The target is an HPt domain-containing protein from Enterocloster, or possibly a single domain of it. The binding site spans several helices and neighbouring loops, and the binder is a helical miniprotein of 76 residues.

Target sequence: MSKVKKEKSTMVTNWMTALKEAGADSDGALRRLSGNISLYQKILRMFPQDETYKQIEPALQANDWAALLAAAHTLKGVAGNLGLIPLSNARSDTVALLRAEQYVEAVASCAKIRDADTGFIEIIRLLEEA

Starting binder: MLPEAEEFLEELGMSPEEYRREHEEERREFLRELRELRRRPRPGSRRAYELFKEIFELMEENLRDFFRGFDEFERR

Here is the predicted structure of the unmutated complex.
Amino acid sequence: MSKVKKEKSTMVTNWMTALKEAGADSDGALRRLSGNISLYQKILRMFPQDETYKQIEPALQANDWAALLAAAHTLKGVAGNLGLIPLSNARSDTVALLRAEQYVEAVASCAKIRDADTGFIEIIRLLEEA
Amino acid sequence: MLPEAEEFLEELGMSPEEYRREHEEERREFLRELRELRRRPRPGSRRAYELFKEIFELMEENLRDFFRGFDEFERR
């Protein structure tokens, strides 16, 4: 029992360490999930941001600022609850810039959403290799 | 092993009431996001809403299970 528990705990630490190095507040996320590590992993695997990011590109190309605002706002709360702070911040910043009608800055901020999204997706794939 | 609810809260230094209160605020924020997604239907927004809703339901079930153990203990 203790040997299996140690191996499981070490594996969780490795991917959680990678998340924290990428800027995640995984301790806060687990607090909100009542310490349920299995649920945290499950939700992380469900968090395929490709669908929501796919809406950003068409909105940018069309200069459809209302569509961009909706796309940037999508999953902001989930990212925050999962402790994906750089992603949540990038989405919040983009929403704030669009509401302030600062469209050039908002367009630049969308690259931060993509970068954070890509970084966390790479780490989430490490969960599947275990 | 599932951490015991009482032990989990002791490690946080929180009462069950304090923990409920924090979650109520976070729950309101999450519901606000769901309402925003539903209010602005765009291509792909339906799928994002369904994903967000599924995540919310899983988190709510987890919290209910956590407090169900406490409620049963306190009623003894």
């Amino acid at each position: 029992m203790s040997k299996v528990k140690k191996e499981k705990s070490t594996m969780v630490t490795n991917w959680m360490t990678a998340l924290k190095e990428a800027g995640a507040d995984s301790d806060g996320a687990l607090r909100r999930l009542s310490g349920n590590i299995s649920l945290y992993q499950k939700i992380l695997r469900m968090f395929p941001q490709d669908e929501t990011y796919k809406q950003i590109e068409p909105a940018l190309q069309a200069n459809d600022w209302a569509a961009l605002l909706a796309a940037a706002h999508t999953l902001k709360g989930v990212a925050g609850n999962l402790g994906l702070i750089p992603l949540s911040n990038a989405r919040s910043d983009t929403v704030a810039l669009l509401r302030a009608e600062q469209y050039v800055e908002a367009v630049a901020s969308c690259a931060k959403i993509r970068d954070a999204d890509t970084g966390f997706i790479e780490i989430i794939r490490l969960l599947e290799e275990a | 092993m599932l951490p015991e609810a009482e032990e989990f809260l002791e490690e946080l230094g929180m009462s069950p009431e304090e923990y409920r209160r924090e979650h109520e605020e976070e729950r309101r924020e999450f519901l606000r996001e769901l309402r925003e997604l539903r209010r602005r239907p765009r291509p792909g927004s339906r799928r994002a809403y369904e994903l967000f809703k599924e995540i919310f339901e899983l988190m709510e079930e987890n919290l209910r299970d956590f407090f169900r153990g406490f409620d049963e203990f306190e009623r003894r």

The site offers nonpolar side chains such as Leu33, Ile43, Met46, Leu75 and Val78, alongside polar ones such as Arg31, Arg32, Ser34 and Gln55. All structures and outcomes here are a model's predictions, and real binding may differ. Each trial edits the best design so far and is compared with it.

## Trial 1: Glu36

The edit is aspartate in place of Glu36, a second-helix residue that grazes target His73. Predicted binding holds steady, and the edit is dropped. Aspartate also grazes His73, so the length of this acid seems unimportant.

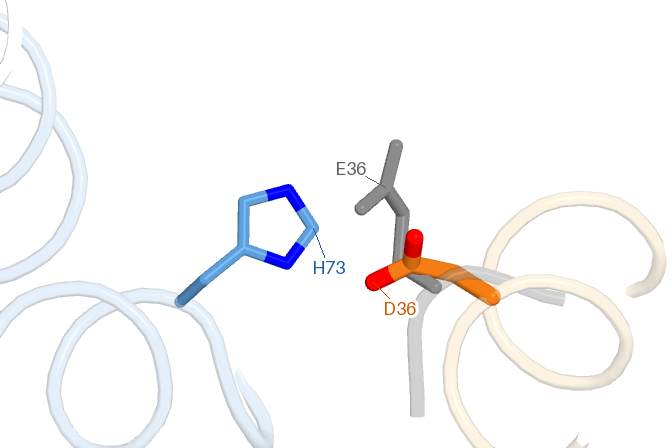
Aspartate in place of Glu36 near His73, with the old side chain gray, the new one orange and target residues blue. Each close-up shows one of several predicted models, with close polar atoms joined by dashes; the discussion ignores those that don't recur across predictions.

## Trial 2: Arg42, Leu51 and Phe66

This trial puts lysine in place of Arg42, proline in place of Leu51 and leucine in place of Phe66. The originals rest against target Ala67, Met46 and Ser34, respectively. Computed binding goes down sharply, and the model cannot place the binder reliably. Proline may disrupt the third helix, though no edit is tested alone.

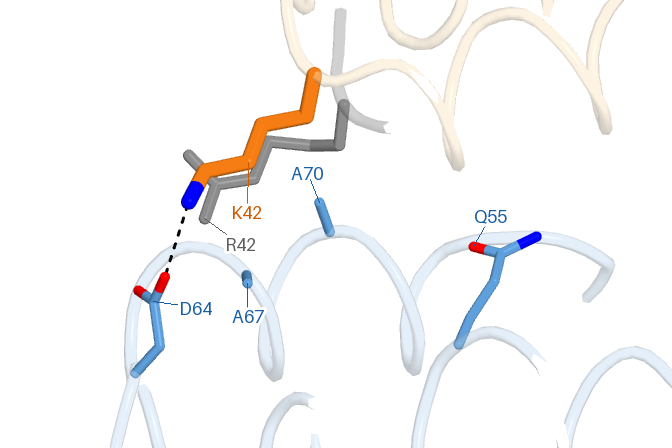
Lysine in place of Arg42, with target Gln55, Asp64, Ala67 and Ala70.

## Trial 3: Gly44

Next comes leucine in place of Gly44, whose backbone hydrogen-bonds to target Gln55 at the start of the third helix. Predicted binding is much weaker, with no dependable docking. A side chain here may crowd the target or restrict a backbone shape that glycine allows.

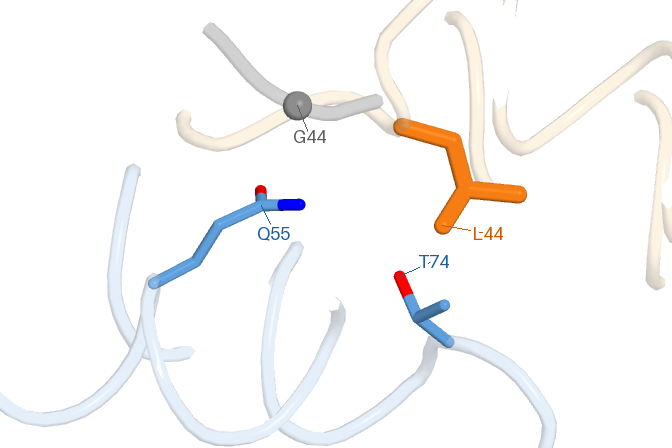
Leucine in place of Gly44, overlaid on the earlier pose, with target Gln55 and Thr74.

## Trial 4: His23

The second helix takes glutamine in place of His23, which lies against target Arg32 and hydrogen-bonds to its backbone. Predicted binding is stronger, making this the best design so far. Glutamine only brushes target Arg31 and Arg32, and binder Met59 loses touch with target Asn81, so the contacts do not explain the gain.

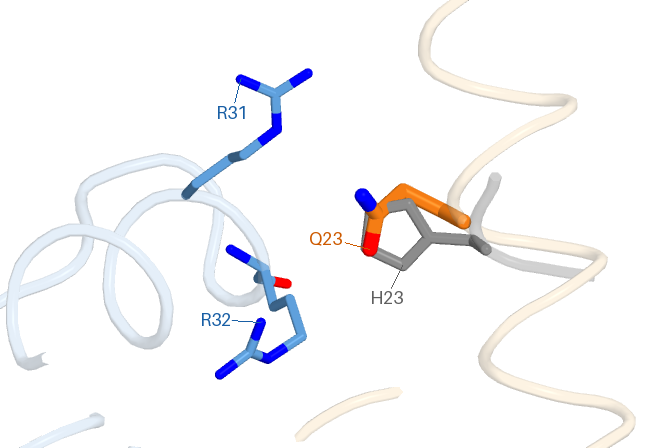
Glutamine in place of His23, with target Arg31 and Arg32.

## Trial 5: Gly44

Here the edit is threonine in place of Gly44, which now lightly touches target Thr52 and Gln55. Computed binding goes far down, and the binder's position becomes uncertain. As with leucine, added bulk or lost backbone freedom is a plausible cause.

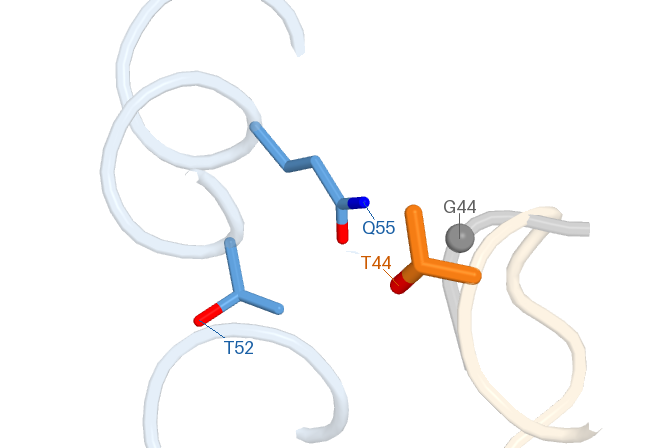
Threonine in place of Gly44, overlaid on the earlier pose, with target Thr52 and Gln55.

## Trial 6: Glu26, Glu33 and Gly44

Three edits come together: threonine in place of Glu26, aspartate in place of Glu33 and threonine in place of Gly44. Glu26 leans on target Arg32, Glu33 hydrogen-bonds to the backbone of target Gly77, and Gly44 skims target Thr52 and Gln55. Predicted binding is weaker.

Thr26 only grazes Arg32, and the shorter Asp33 loses the hydrogen bond. Thr44 does fit this time, hydrogen-bonding to Gln55, but its result alone keeps it under suspicion.

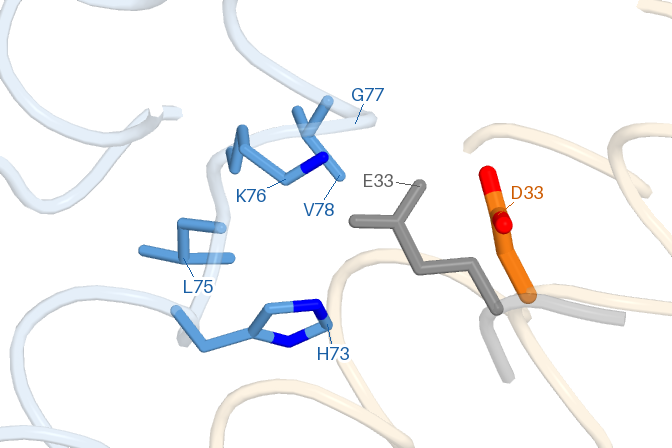
Aspartate in place of Glu33, with target His73, Lys76 and Gly77.

## Trial 7: Glu26

Now threonine in place of Glu26, the neighbour of target Arg32, is tried alone. Computed binding hardly moves, and the edit is set aside. Threonine still meets Arg32, suggesting that this contact needs no negative charge and that the previous loss involves the other edits.

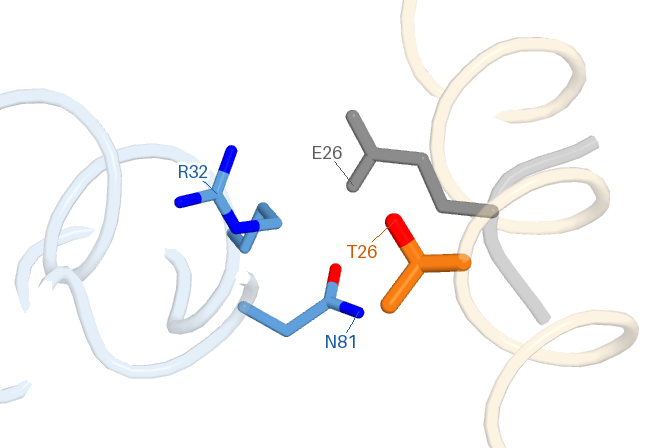
Threonine in place of Glu26, with target Arg32 and Asn81.

## Trial 8: Phe52

The third helix receives tyrosine in place of Phe52, which contacts target Asp50, Thr74, Leu75 and Val78. With predicted binding about level, phenylalanine stays. Tyrosine keeps the Leu75 and Val78 contacts, which may be the ones that matter.

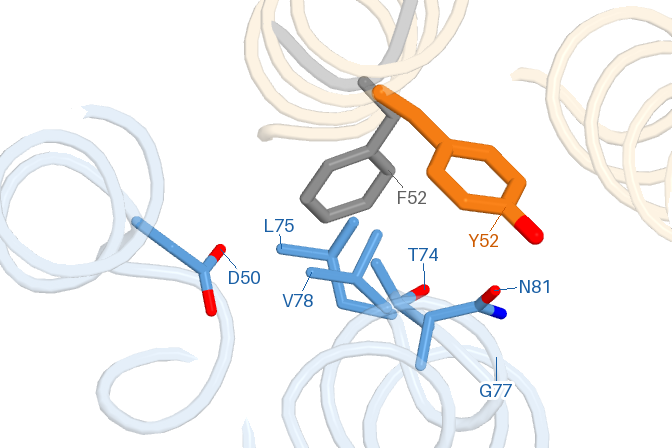
Tyrosine in place of Phe52, with target Asp50, Thr74, Leu75 and Val78.

## Trial 9: Leu58

The edit is tryptophan in place of Leu58, which sits against target Lys42 and Met46. Predicted binding is far weaker, and no trustworthy arrangement emerges. The large double ring probably cannot fit where leucine meets this target helix.

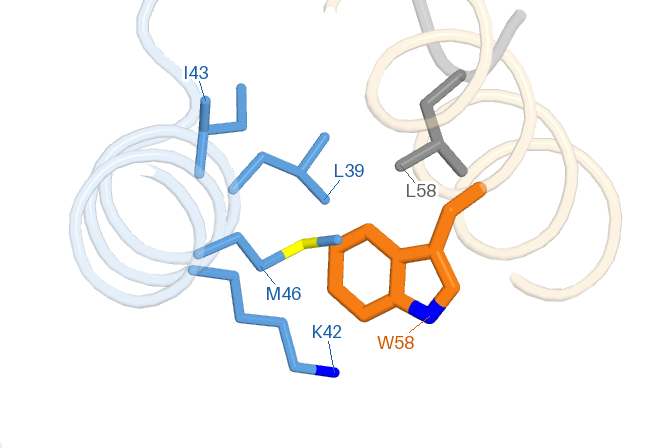
Tryptophan in place of Leu58, with target Leu39, Lys42, Ile43 and Met46.

## Trial 10: Phe8, Glu36 and Leu37

This variant has leucine in place of Phe8, isoleucine in place of Glu36 and tyrosine in place of Leu37. Phe8 covers target Arg31, Ser34 and Gly35, Glu36 grazes target His73, and Leu37 touches target Thr74. Computed binding goes down steeply.

Leu8 keeps only Ser34, and Ile36 has no lasting partner. Tyr37 retains Thr74 and adds hydrogen bonds to the backbone of target His73 and Leu75. Losing the broad ring at position 8 may outweigh those bonds, but the effects cannot be separated.

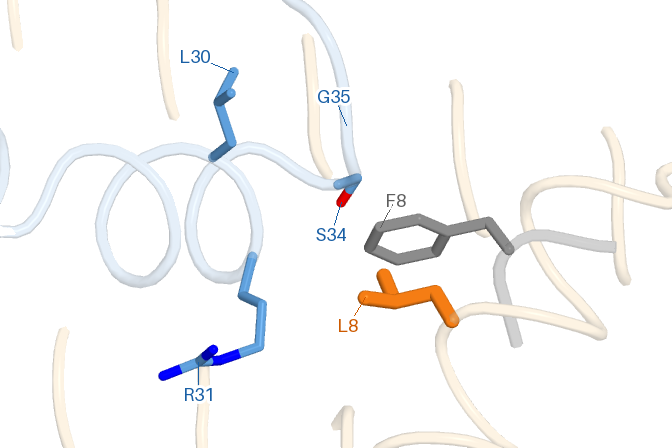
Leucine in place of Phe8, with target Arg31, Ser34 and Gly35.

## Trial 11: Ala48

The third helix gets glycine in place of Ala48, which lightly touches target Asp50, Thr52 and Thr74. Predicted binding is essentially unchanged, so the edit is not kept. Glycine brushes target Thr74 and Leu75, and binder Leu51 now reaches Leu75. The methyl group seems dispensable.

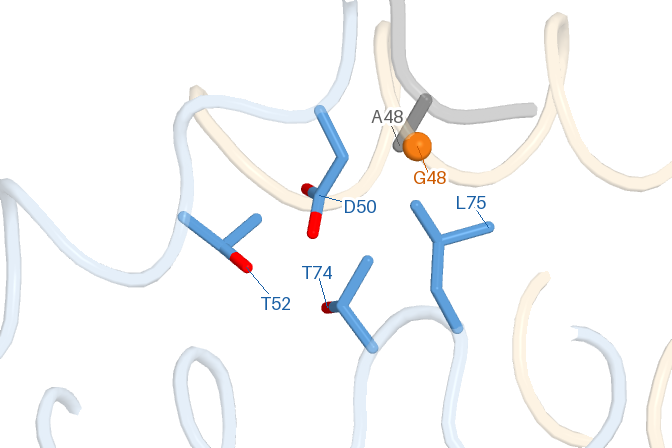
Glycine in place of Ala48, with target Asp50, Thr52, Thr74 and Leu75.

## Trial 12: Phe30

This trial puts methionine in place of Phe30, which rests on target Val78 and Asn81. Computed binding stays about where it was, and phenylalanine remains. Methionine keeps only Asn81, so a flexible nonpolar chain appears sufficient.

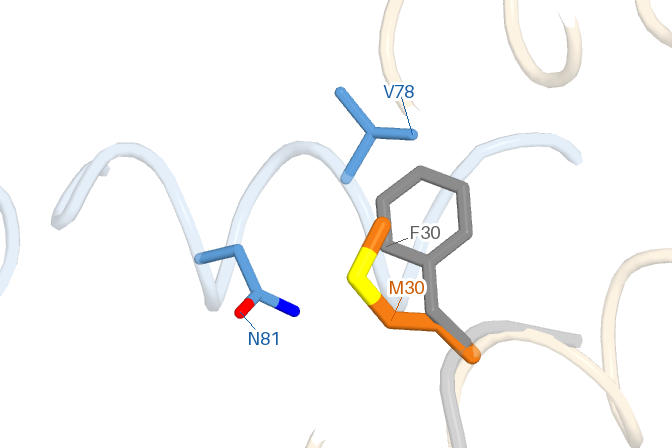
Methionine in place of Phe30, with target Val78 and Asn81.

## Trial 13: Met14, Leu58 and Met59

The edits are phenylalanine in place of Met14, asparagine in place of Leu58 and glutamate in place of Met59. Met14, in a loop, skims target Arg31, while Leu58 meets target Lys42 and Met46, and Met59 meets target Leu33. Predicted binding is much weaker, with no convincing placement. Burying polar groups against nonpolar ones is costly, which points to positions 58 and 59 without proving either responsible.

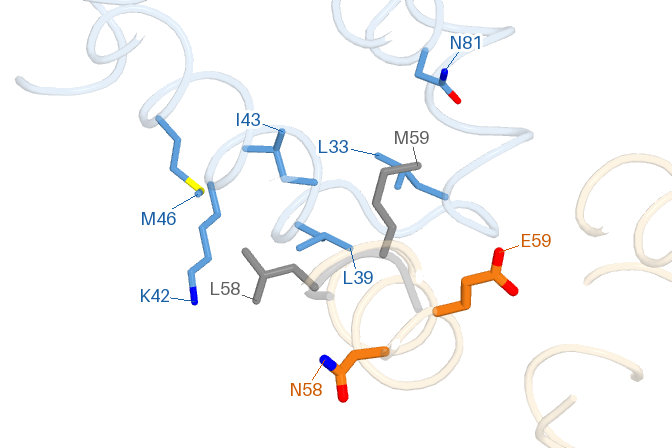
Glutamate in place of Met59 and asparagine in place of Leu58, overlaid on the earlier pose, with target Leu33, Lys42 and Met46.

## Trial 14: Phe52

Next is glutamate in place of Phe52, whose ring touches target Asp50, Thr74, Leu75 and Val78. Computed binding shows little change, and the edit is left behind. Glutamate keeps Leu75 and Val78 and hydrogen-bonds to the Leu75 backbone, perhaps compensating for the missing ring.

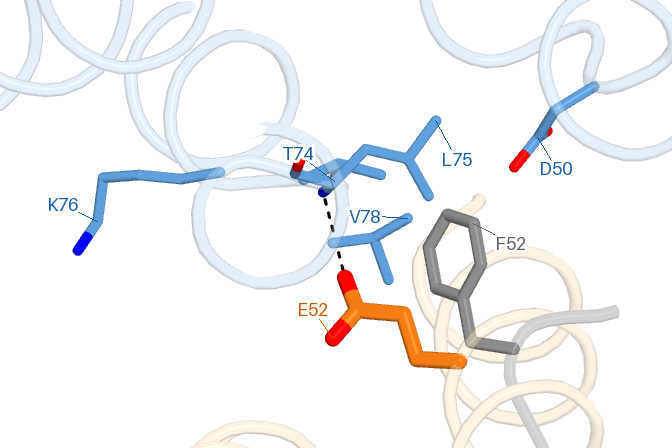
Glutamate in place of Phe52, with target Asp50, Leu75 and Val78.

## Trial 15: Glu26

The edit is alanine in place of Glu26, beside target Arg32. Predicted binding is similar, so glutamate stays. Even alanine contacts Arg32, and binder Gln23 now does so more fully. Neither charge nor length seems necessary at position 26.

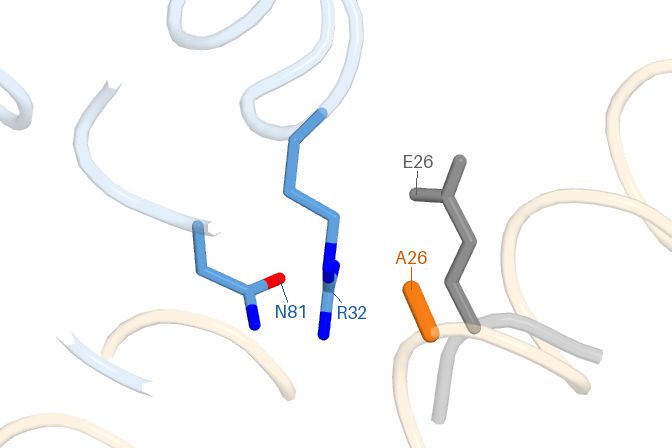
Alanine in place of Glu26, with target Arg32 and Asn81.

## Trial 16: Met1, Ser45 and Ala48

This trial combines serine in place of Met1, alanine in place of Ser45 and glycine in place of Ala48. Met1 and Ser45 have no regular target partner, and Ala48 grazes target Asp50, Thr52 and Thr74. Computed binding goes up, and all three edits enter the best design so far.

Ser1 makes no consistent contact, Ala45 brushes target Thr74, and Gly48 brushes Thr74 and Leu75. Binder Gly44 regains its hydrogen bond to target Gln55, while binder Leu51 and Met59 reach target Leu75 and Asn81, respectively. Smaller side chains may let the third helix settle closer. However, Gly48 alone makes little difference, and no single edit can be credited.

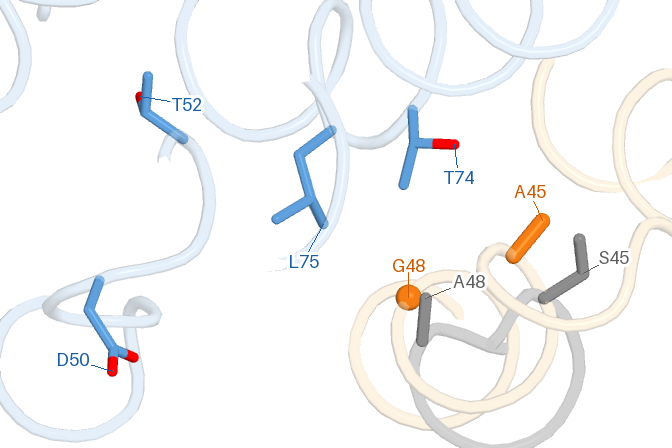
Glycine in place of Ala48 and alanine in place of Ser45, with target Asp50, Thr52, Thr74 and Leu75.

## Trial 17: Arg76

The binder's end takes glutamine in place of Arg76, which has no persistent target contact. Predicted binding is much the same, and the edit is dropped. Glutamine also lies clear of the target, which probably explains the indifference.

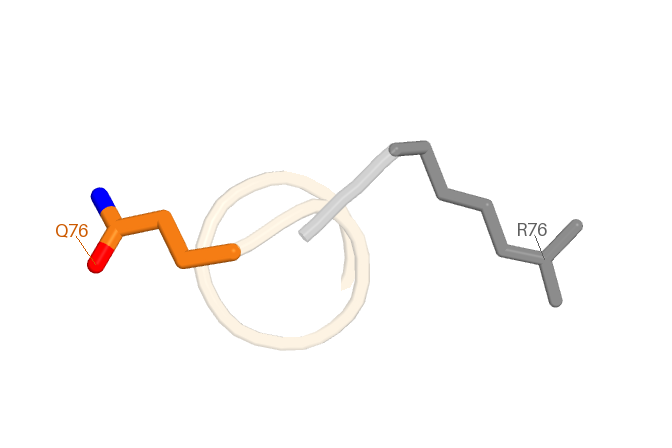
Glutamine in place of Arg76, with the old binder overlaid on the new pose and no target residue close enough to draw.

## Trial 18: Leu12

The first helix receives asparagine in place of Leu12, which grazes target Arg31. Predicted binding is weaker, so leucine stays. Asparagine still grazes Arg31, but the bond from binder Gly44 to target Gln55 disappears, as does binder Leu51's contact with target Pro48. Asparagine suits helices poorly and may unsettle the binder's fold, an indirect effect that remains a guess.

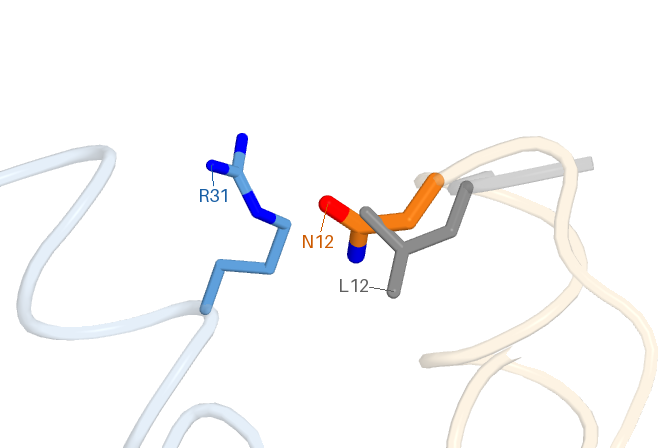
Asparagine in place of Leu12, with target Arg31.

## Trial 19: Glu61

The edit is glutamine in place of Glu61, a third-helix residue without a stable target partner. Computed binding is about equal, and the edit is not adopted. Glutamine finds no partner either, so this charge seems to contribute little.

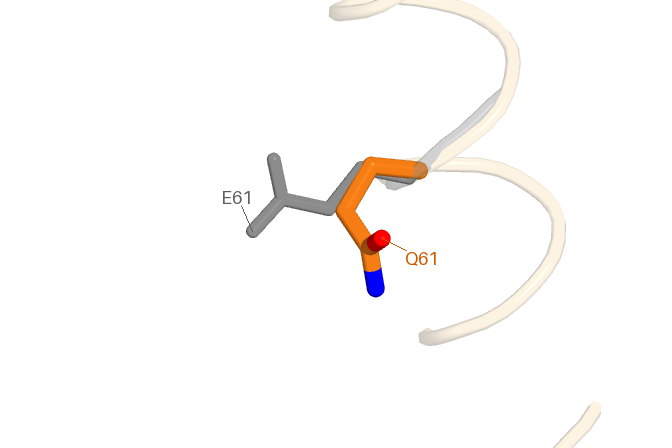
Glutamine in place of Glu61, with no target residue close enough to draw.

## What the predictions favor

The best design overall comes from trial 16, with stronger predicted binding than the start and a confidently modelled interface. It carries serine in place of Met1, glutamine in place of His23, alanine in place of Ser45 and glycine in place of Ala48.

Final binder: SLPEAEEFLEELGMSPEEYRREQEEERREFLRELRELRRRPRPGARRGYELFKEIFELMEENLRDFFRGFDEFERR

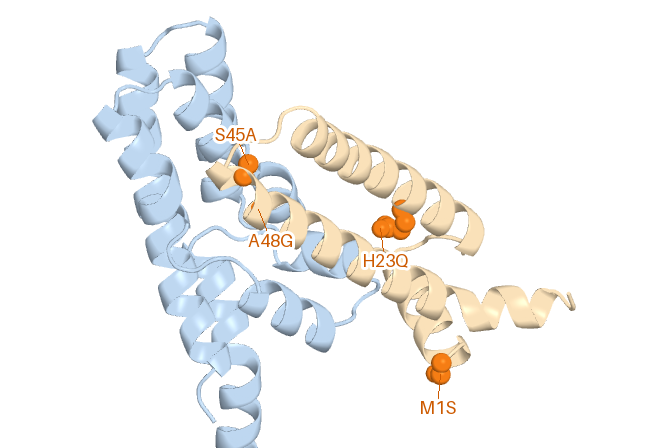
The final complex, with the target pale blue, the binder pale orange and the side chains that differ from the start as orange spheres.

The predictions favor a nonpolar face on the binder's third helix, where Leu51, Ile55, Leu58 and Met59 together cover target Leu33, Ile43, Met46, Leu75 and Val78. Small residues suit the start of that helix, above all Gly44 beside target Gln55.

Around target Arg31 to Asn36, the modelled interface relies on the binder's aromatic Phe8, Tyr19 and Phe66, with hydrogen bonds from Tyr19 and Asn62. Binder Glu22 and Glu33 form salt bridges with target Arg31 and Lys76, respectively. These roles are read from the structure, since none of those binder residues is edited alone. Glutamine is preferred to histidine at binder position 23, while positions 26, 30 and 52 tolerate the substitutions tried.

The clearest things to avoid in the binder are larger residues at 44, tryptophan at 58 and asparagine at 12. Combined edits also argue, less firmly, against proline at 51, polar residues at 58 and 59, a smaller side chain at 8 and a shorter acid at 33.